Tuning a minibinder against a Brassica DUF4371 protein

The target is a DUF4371 domain-containing protein from Brassica, or possibly one domain of it. Its binding site is largely helical and mixes hydrophobic side chains with charged ones. The binder has 73 residues in three helices.

Target sequence: MSVLFIVFKEVKKKNALLGRSFKTNKFKALLNLALSRLSILKNQRQVRCSQAISDVTDLLNLGHHENAYHRVDHVIKDQNTLDVLFFIHGYFTLLLDRVHLLEHNTTHLLRYLTIFKRGI

Starting binder: MYDDDEKEIIEILAEVLDYLLQSSGPDDEEVDRFLREFAEAIDSAEDDPESKRSVFLRLLDALLEKLDRRIRR

Co-folded model of the target and the binder:
Amino acid sequence: MSVLFIVFKEVKKKNALLGRSFKTNKFKALLNLALSRLSILKNQRQVRCSQAISDVTDLLNLGHHENAYHRVDHVIKDQNTLDVLFFIHGYFTLLLDRVHLLEHNTTHLLRYLTIFKRGI
Amino acid sequence: MYDDDEKEIIEILAEVLDYLLQSSGPDDEEVDRFLREFAEAIDSAEDDPESKRSVFLRLLDALLEKLDRRIRR
Repeated sequence: MSVLFIVFKEVKKKNALLGRSFKTNKFKALLNLALSRLSILKNQRQVRCSQAISDVTDLLNLGHHENAYHRVDHVIKDQNTLDVLFFIHGYFTLLLDRVHLLEHNTTHLLRYLTIFKRGI
Repeated sequence: MYDDDEKEIIEILAEVLDYLLQSSGPDDEEVDRFLREFAEAIDSAEDDPESKRSVFLRLLDALLEKLDRRIRR
């Protein structure tokens, strides 16, 4: 069992004592705002990464290999952050698609869709 | 240290997950399934280059610290 999931369960246990309830429209608004913020970060980082790759290419073409190698480290870091942004954005998109299932607690339908995806 | 984009990613992630965690009951199977799948996907990023794993681990550490503070309140 993931350490992160264990933390999630402990937070849920504590918060359940507060008696809060799920409001579908509020969660949809939260997800849409989060996806919009993530898309802005993705676009900005993608532009920065493309420029950094172009800079490395220019340095190599000029024979400035040591400077190019130094810049490559920054390119790798930018690409790793971009990959994380795509990953999180994908999961929030999937969650938004499922938000009505959370409201109706349709476990059979969700279980069927999950098995169908994993049957590959 | 986290740059400004990484801090924003952590804040966005924490806001969404905190709402799920605050608003679901202890036995809400659909929320638990989503949280488990998300946690396992983060843990399963082992086929990433070491640099990609380092970014994920930093985000994971920040998220755990932020959630842990909420448990201690």

Every structure and binding outcome described here is a computational prediction, not a measurement. Each variant is built on, and compared with, the best design so far, called the reference.

1. Would dropping D28Y mean missing a better binder? No, predicted binding declines sharply. In the binder's second helix, D28 only grazes target K12, and with tyrosine there is no reliable binding pose. Losing a negative charge near lysine, or adding bulk, may be responsible, though so faint a contact hardly explains the collapse.

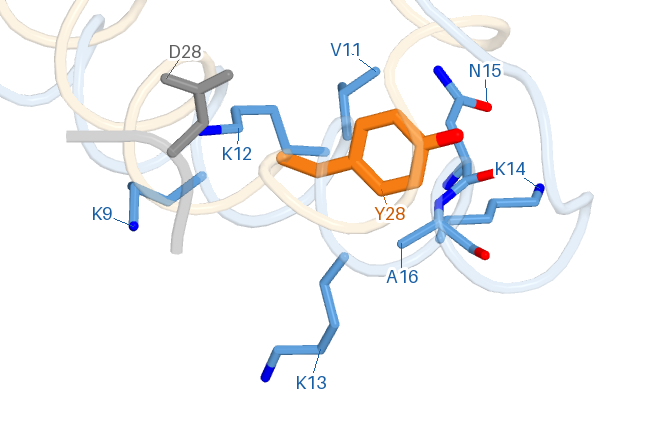
D28Y on the earlier pose near target K12, with the old side chain gray, the new one orange and target residues blue. Throughout, dashed lines are the polar contacts of just the one model drawn; a bond that most other predictions lack is treated as absent in the text.

2. Is D18V an upgrade? Yes, a predicted upgrade, and it becomes the reference. D18, in the first helix, has no lasting contact, whereas valine nestles against target V11, K12 and N15. A small nonpolar group plausibly suits V11 and the hydrocarbon stem of K12. The pose also shifts: binder Y19 reaches target L18 and binder E11 pairs with target R37, while binder L17 leaves target F8.

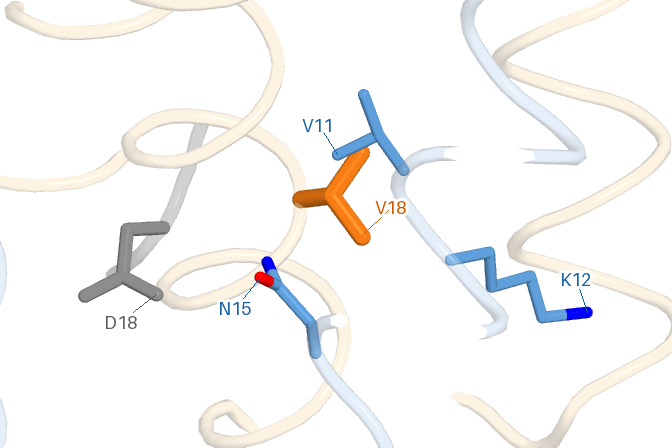
D18V beside target V11, K12 and N15, with the old binder laid onto the new pose.

3. How does R70I affect recognition of the target? Modelled recognition looks essentially the same, so the reference stays. R70, in the third helix, rests against target F22, while isoleucine finds no consistent partner. New contacts elsewhere, including binder I10 with target F8, may offset the loss.

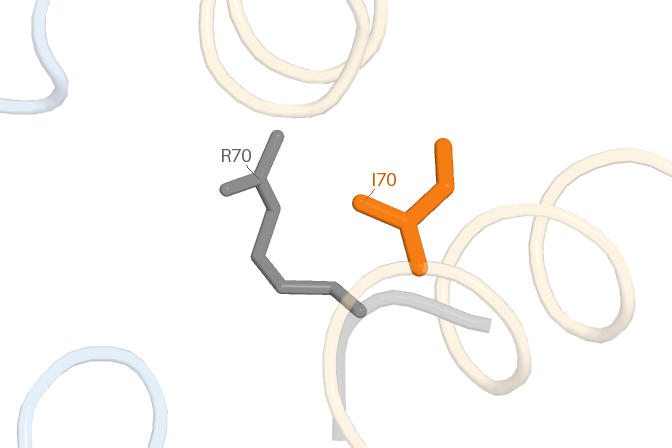
R70I, with the old binder laid onto the new pose and no target residue close enough to draw.

4. What happens to affinity when L57N and K66A are introduced? Predicted affinity rises, and both are carried forward. In the third helix, asparagine 57 reaches target K117, which leucine did not; position 66 stays clear of the target either way. A polar amide is a reasonable neighbour for lysine, but neither substitution is tested alone, so neither can take the credit.

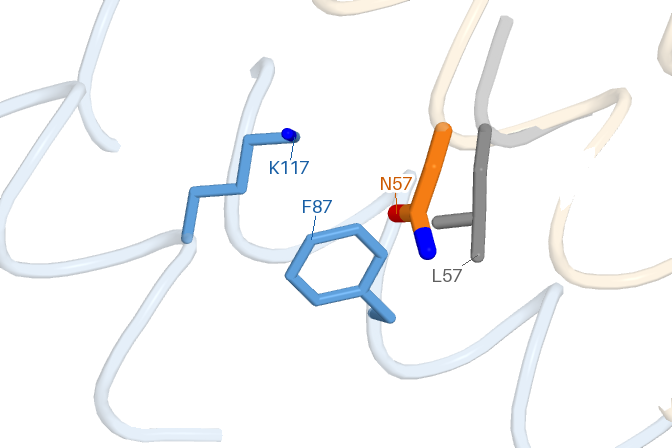
L57N with target F87 and K117.

5. Is the I12V variant expected to keep, gain or lose binding? It is likely to keep it, and the reference is unchanged. Both side chains sit against target A34, R37 and L38 from the first helix. Valine is one carbon shorter but similarly branched and hydrophobic, which appears sufficient here.

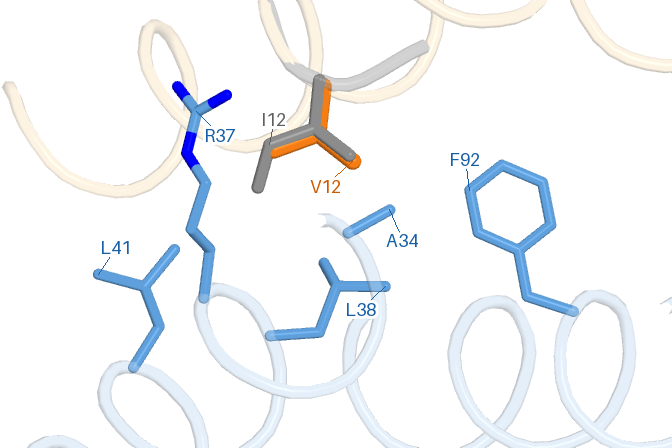
I12V among target A34, R37, L38, L41 and F92.

6. Would leaving out D68S forfeit a better binder? No, it is predicted to bind about the same and is set aside. D68, in the third helix, leans on target L110, which the shorter serine merely brushes. An acid offers leucine little, so there is probably little to lose.

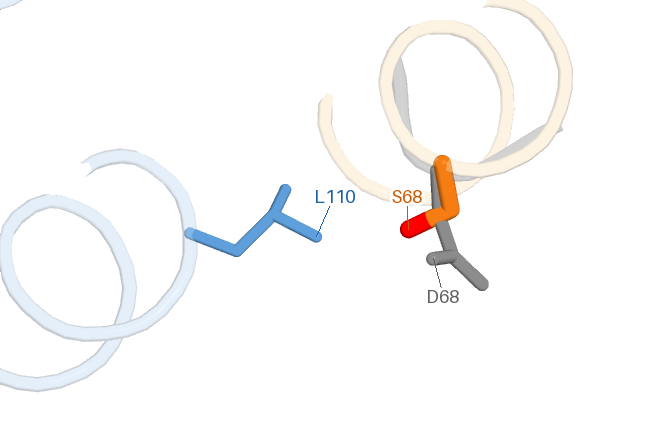
D68S beside target L110.

7. Are E8Y, D28W and P49S together an upgrade? No, a large predicted downgrade, with no dependable pose. In the reference, binder E8 forms a salt bridge with target R37 and touches L41, binder D28 now pairs with target K12 and R20, and binder P49 meets target N80. Two acids facing positive charges thus become bulky aromatics. The result echoes D28Y, but the three effects cannot be separated.

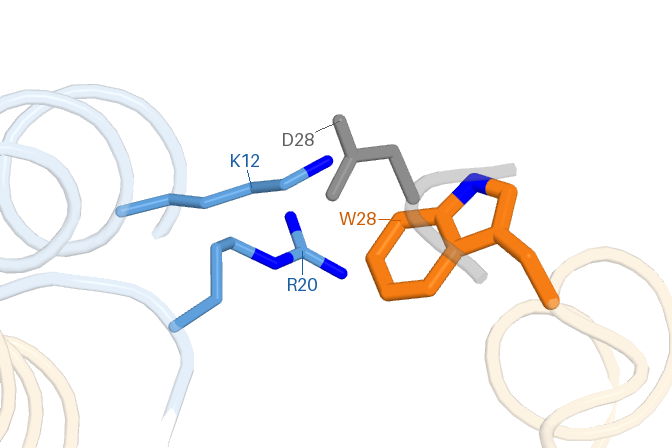
D28W near target K12 and R20, laid onto the earlier pose.

8. What do E8L and I10E do to recognition? Predicted recognition suffers badly, and again no convincing pose emerges. Within the first helix, leucine cannot maintain E8's salt bridge to target R37, while glutamate puts a charge where I10 lay against target L4 and F8. Burying an acid among hydrophobic groups is generally costly, but either substitution could be responsible.

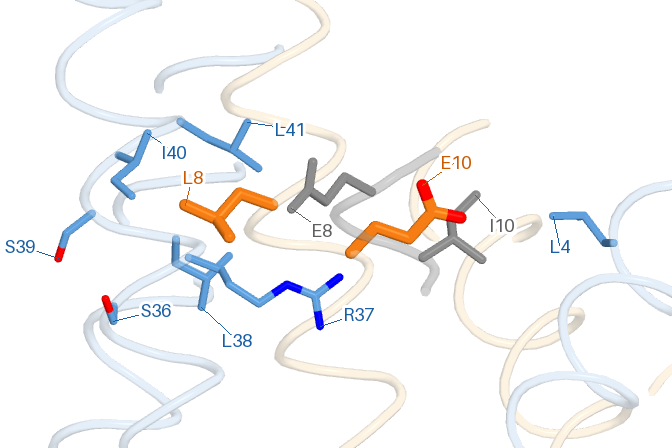
E8L and I10E on the earlier pose, with target L4, R37, L41 and neighbours.

9. What becomes of affinity with E8Q? Computed affinity holds steady, and the reference remains. Glutamine retains the contact with target L41 but gives up the salt bridge to R37. That bridge therefore seems dispensable, at least with a similarly shaped polar replacement, and its loss alone is unlikely to explain the two preceding collapses.

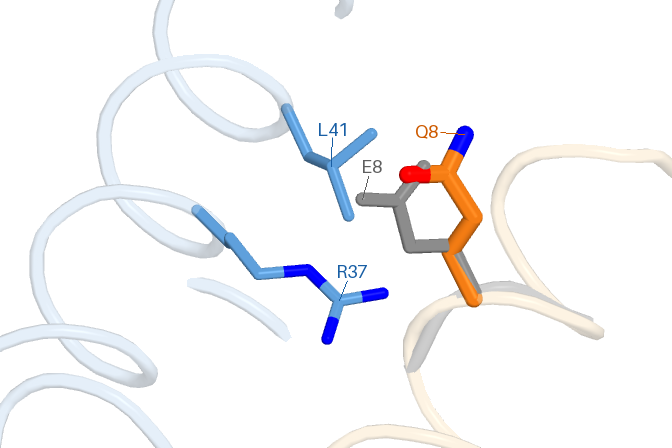
E8Q beside target R37 and L41.

10. Should the variant with Q22E and R70I keep, gain or lose binding? It is predicted to gain, and becomes the reference. Near the end of the first helix, Q22 only skims the target, whereas glutamate forms a salt bridge with target K12 and a backbone hydrogen bond with R20. Isoleucine 70 this time preserves the contact with target F22. Since R70I made little difference earlier, an acid suited to this basic patch is the likelier cause, although Q22E is never tested alone.

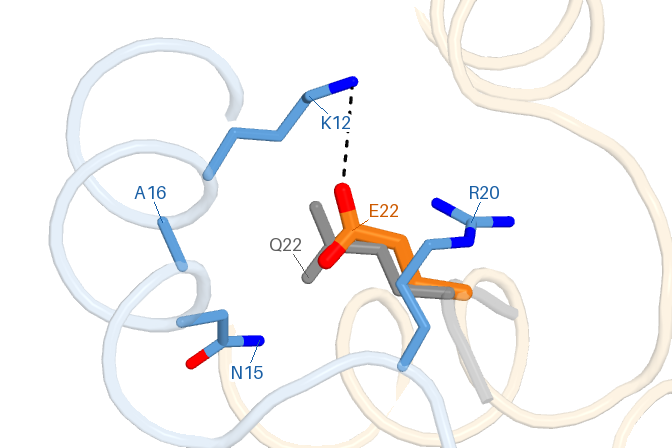
Q22E with target K12, N15, A16 and R20.

11. Would discarding the combination of D3S, E15D and L63A cost us a better binder? No, modelled binding declines. Serine loses the salt bridge from binder D3, in the opening loop, to target R45. Alanine loses the hydrophobic contact between binder L63 and target F92. Aspartate 15 still pairs with target R37 and adds K14, but leaves V11 and N15. Any of these losses could contribute.

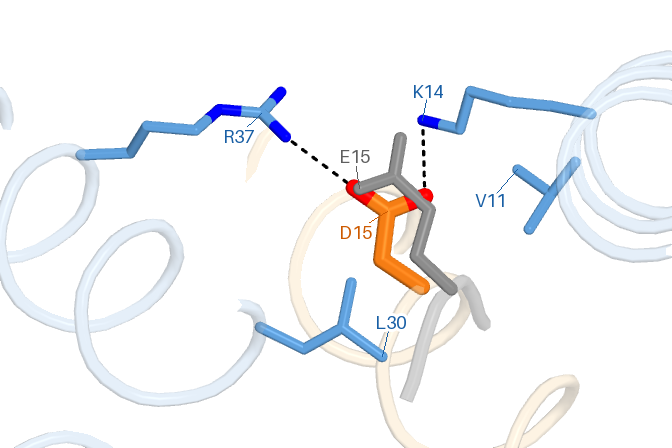
E15D with target V11, K14, L30 and R37.

12. Is I71E an upgrade? No, the prediction is more of a sidegrade, and it is not adopted. At the end of the third helix, I71 lies against target L102, N105 and L110; glutamate makes only glancing contact with the leucines. Binder E22 also loses its bonds to target K12 and R20. The contacts do not explain why this costs so little.

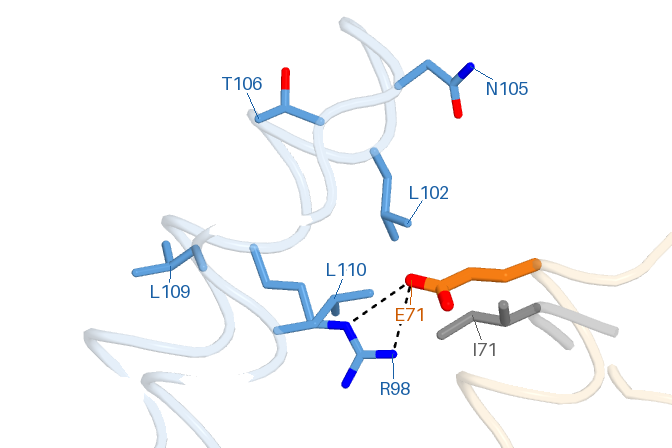
I71E with target L102, N105, L110 and neighbours.

13. How does recognition respond to L60R, I70F and R73M? It is predicted to suffer greatly. Binder L60, in the third helix, sits against target F87 and Y91, and arginine retains only F87. Phenylalanine 70 trades target F22 for L102 and N105, while the terminal residue moves from grazing F22 to touching N105. A charge in the aromatic patch or displacement of the helix end could be to blame; the variant cannot distinguish them.

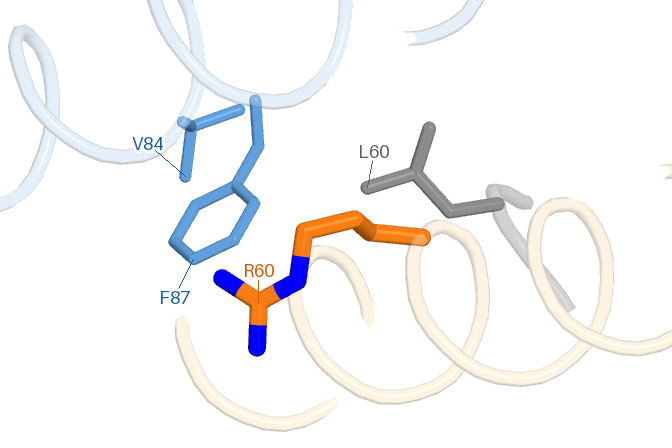
L60R near target V84 and F87, with the old binder laid onto the new pose.

14. What happens to affinity with E15D alone? Predicted affinity holds steady, so the reference stands. The shorter acid in the first helix still touches target V11 and pairs with R37, though the backbone hydrogen bond to N15 disappears. This suggests that the decline in variant 11 involves D3S, L63A or both.

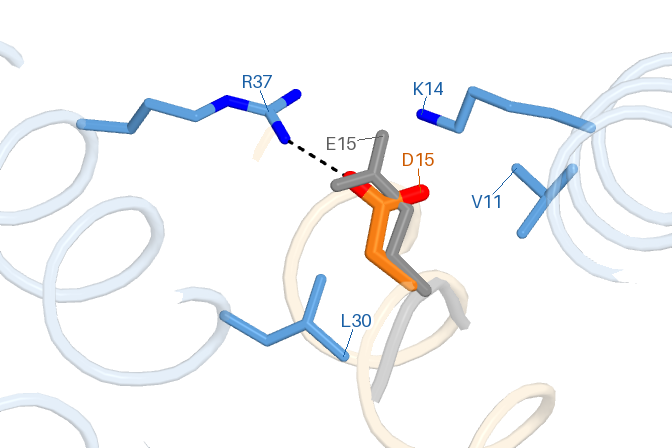
E15D alone, facing target V11, K14, L30 and R37.

15. Is a variant combining E15D, S54R and F56Y expected to keep, gain or lose binding? It is likely to gain, and all three enter the reference. Aspartate 15 preserves the contacts with target V11, N15 and R37. In the third helix, position 54 has no stable partner before or after, and tyrosine 56 meets target V84 as phenylalanine did. Elsewhere, binder I10 and I42 gain target F8, while binder E22 loses its bridge to target K12. E15D alone was neutral, which points toward the other two, but their contacts offer no explanation.

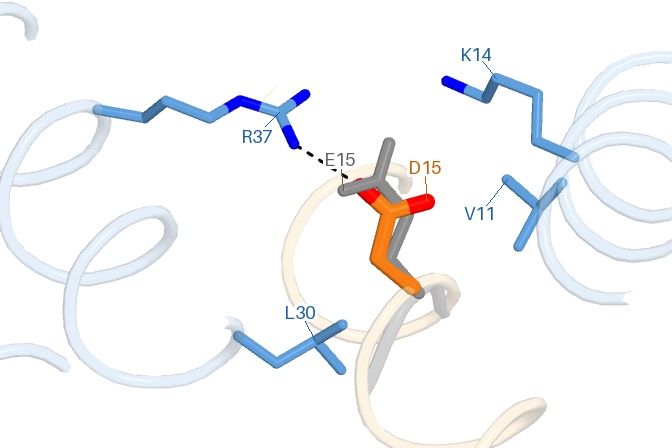
E15D in the triple variant, with target V11, K14, L30 and R37.

16. Would passing over K7L mean missing a better binder? Yes, it is predicted to bind better, so it is kept. Early in the first helix, lysine barely reaches target L4, and leucine barely reaches V3. Elsewhere, binder E22 regains its bridge to target K12, binder D43 meets target L4, and target F8 swaps binder I10 and I42 for L59. Removing a charge beside a hydrophobic patch may help, but any benefit looks indirect.

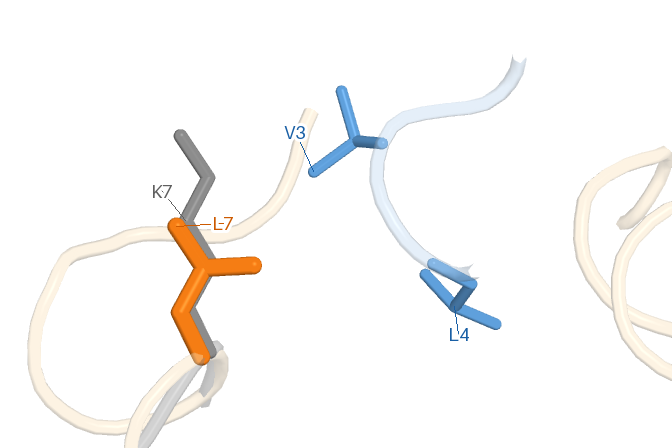
K7L beside target V3 and L4.

The best design carries K7L, E15D, D18V, Q22E, S54R, F56Y, L57N, K66A and R70I. It is predicted to bind far better than the starting design, with a confidently modelled interface.

Final binder: MYDDDELEIIEILADVLVYLLESSGPDDEEVDRFLREFAEAIDSAEDDPESKRRVYNRLLDALLEALDRIIRR

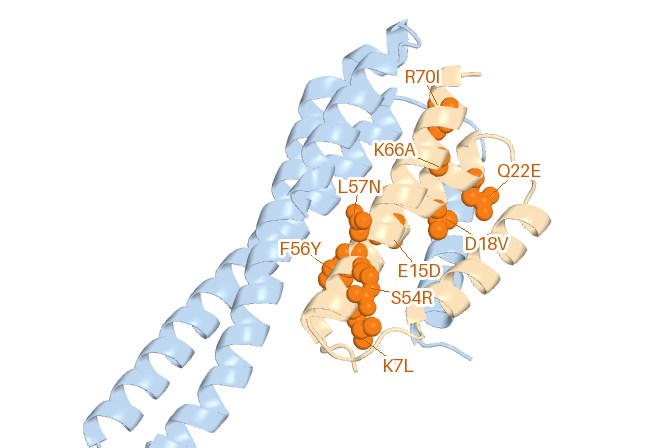
The final complex, with the target pale blue, the binder pale orange and substituted side chains as orange spheres.

What does this target want? The predictions favor a hydrophobic centre bordered by acids. Binder V18, against target V11, K12 and N15, is the clearest single gain with a direct contact behind it. Isoleucine or valine serves at binder position 12, against target A34 and L38. Binder I10, L60 and L63 cover target L4, Y91 and F92 respectively, while binder L13, V16, Y19 and L20 extend the hydrophobic surface across target F92, F27 and F22. The models also prefer leucine to lysine at binder position 7.

Around this centre, the favored design places binder D3 near target R45, D15 near R37, and E22 and D28 near K12, with polar N57 facing target K117. Binder position 15 accepts either acid, position 8 accepts glutamine, and positions 68 and 71 tolerate the polar replacements tried. The predictions argue against a large aromatic at binder position 28. More tentatively, because the evidence comes from combined substitutions, they discourage charges at binder positions 10 and 60, bulky nonpolar groups at 8, and trimming the side chains at 3 and 63.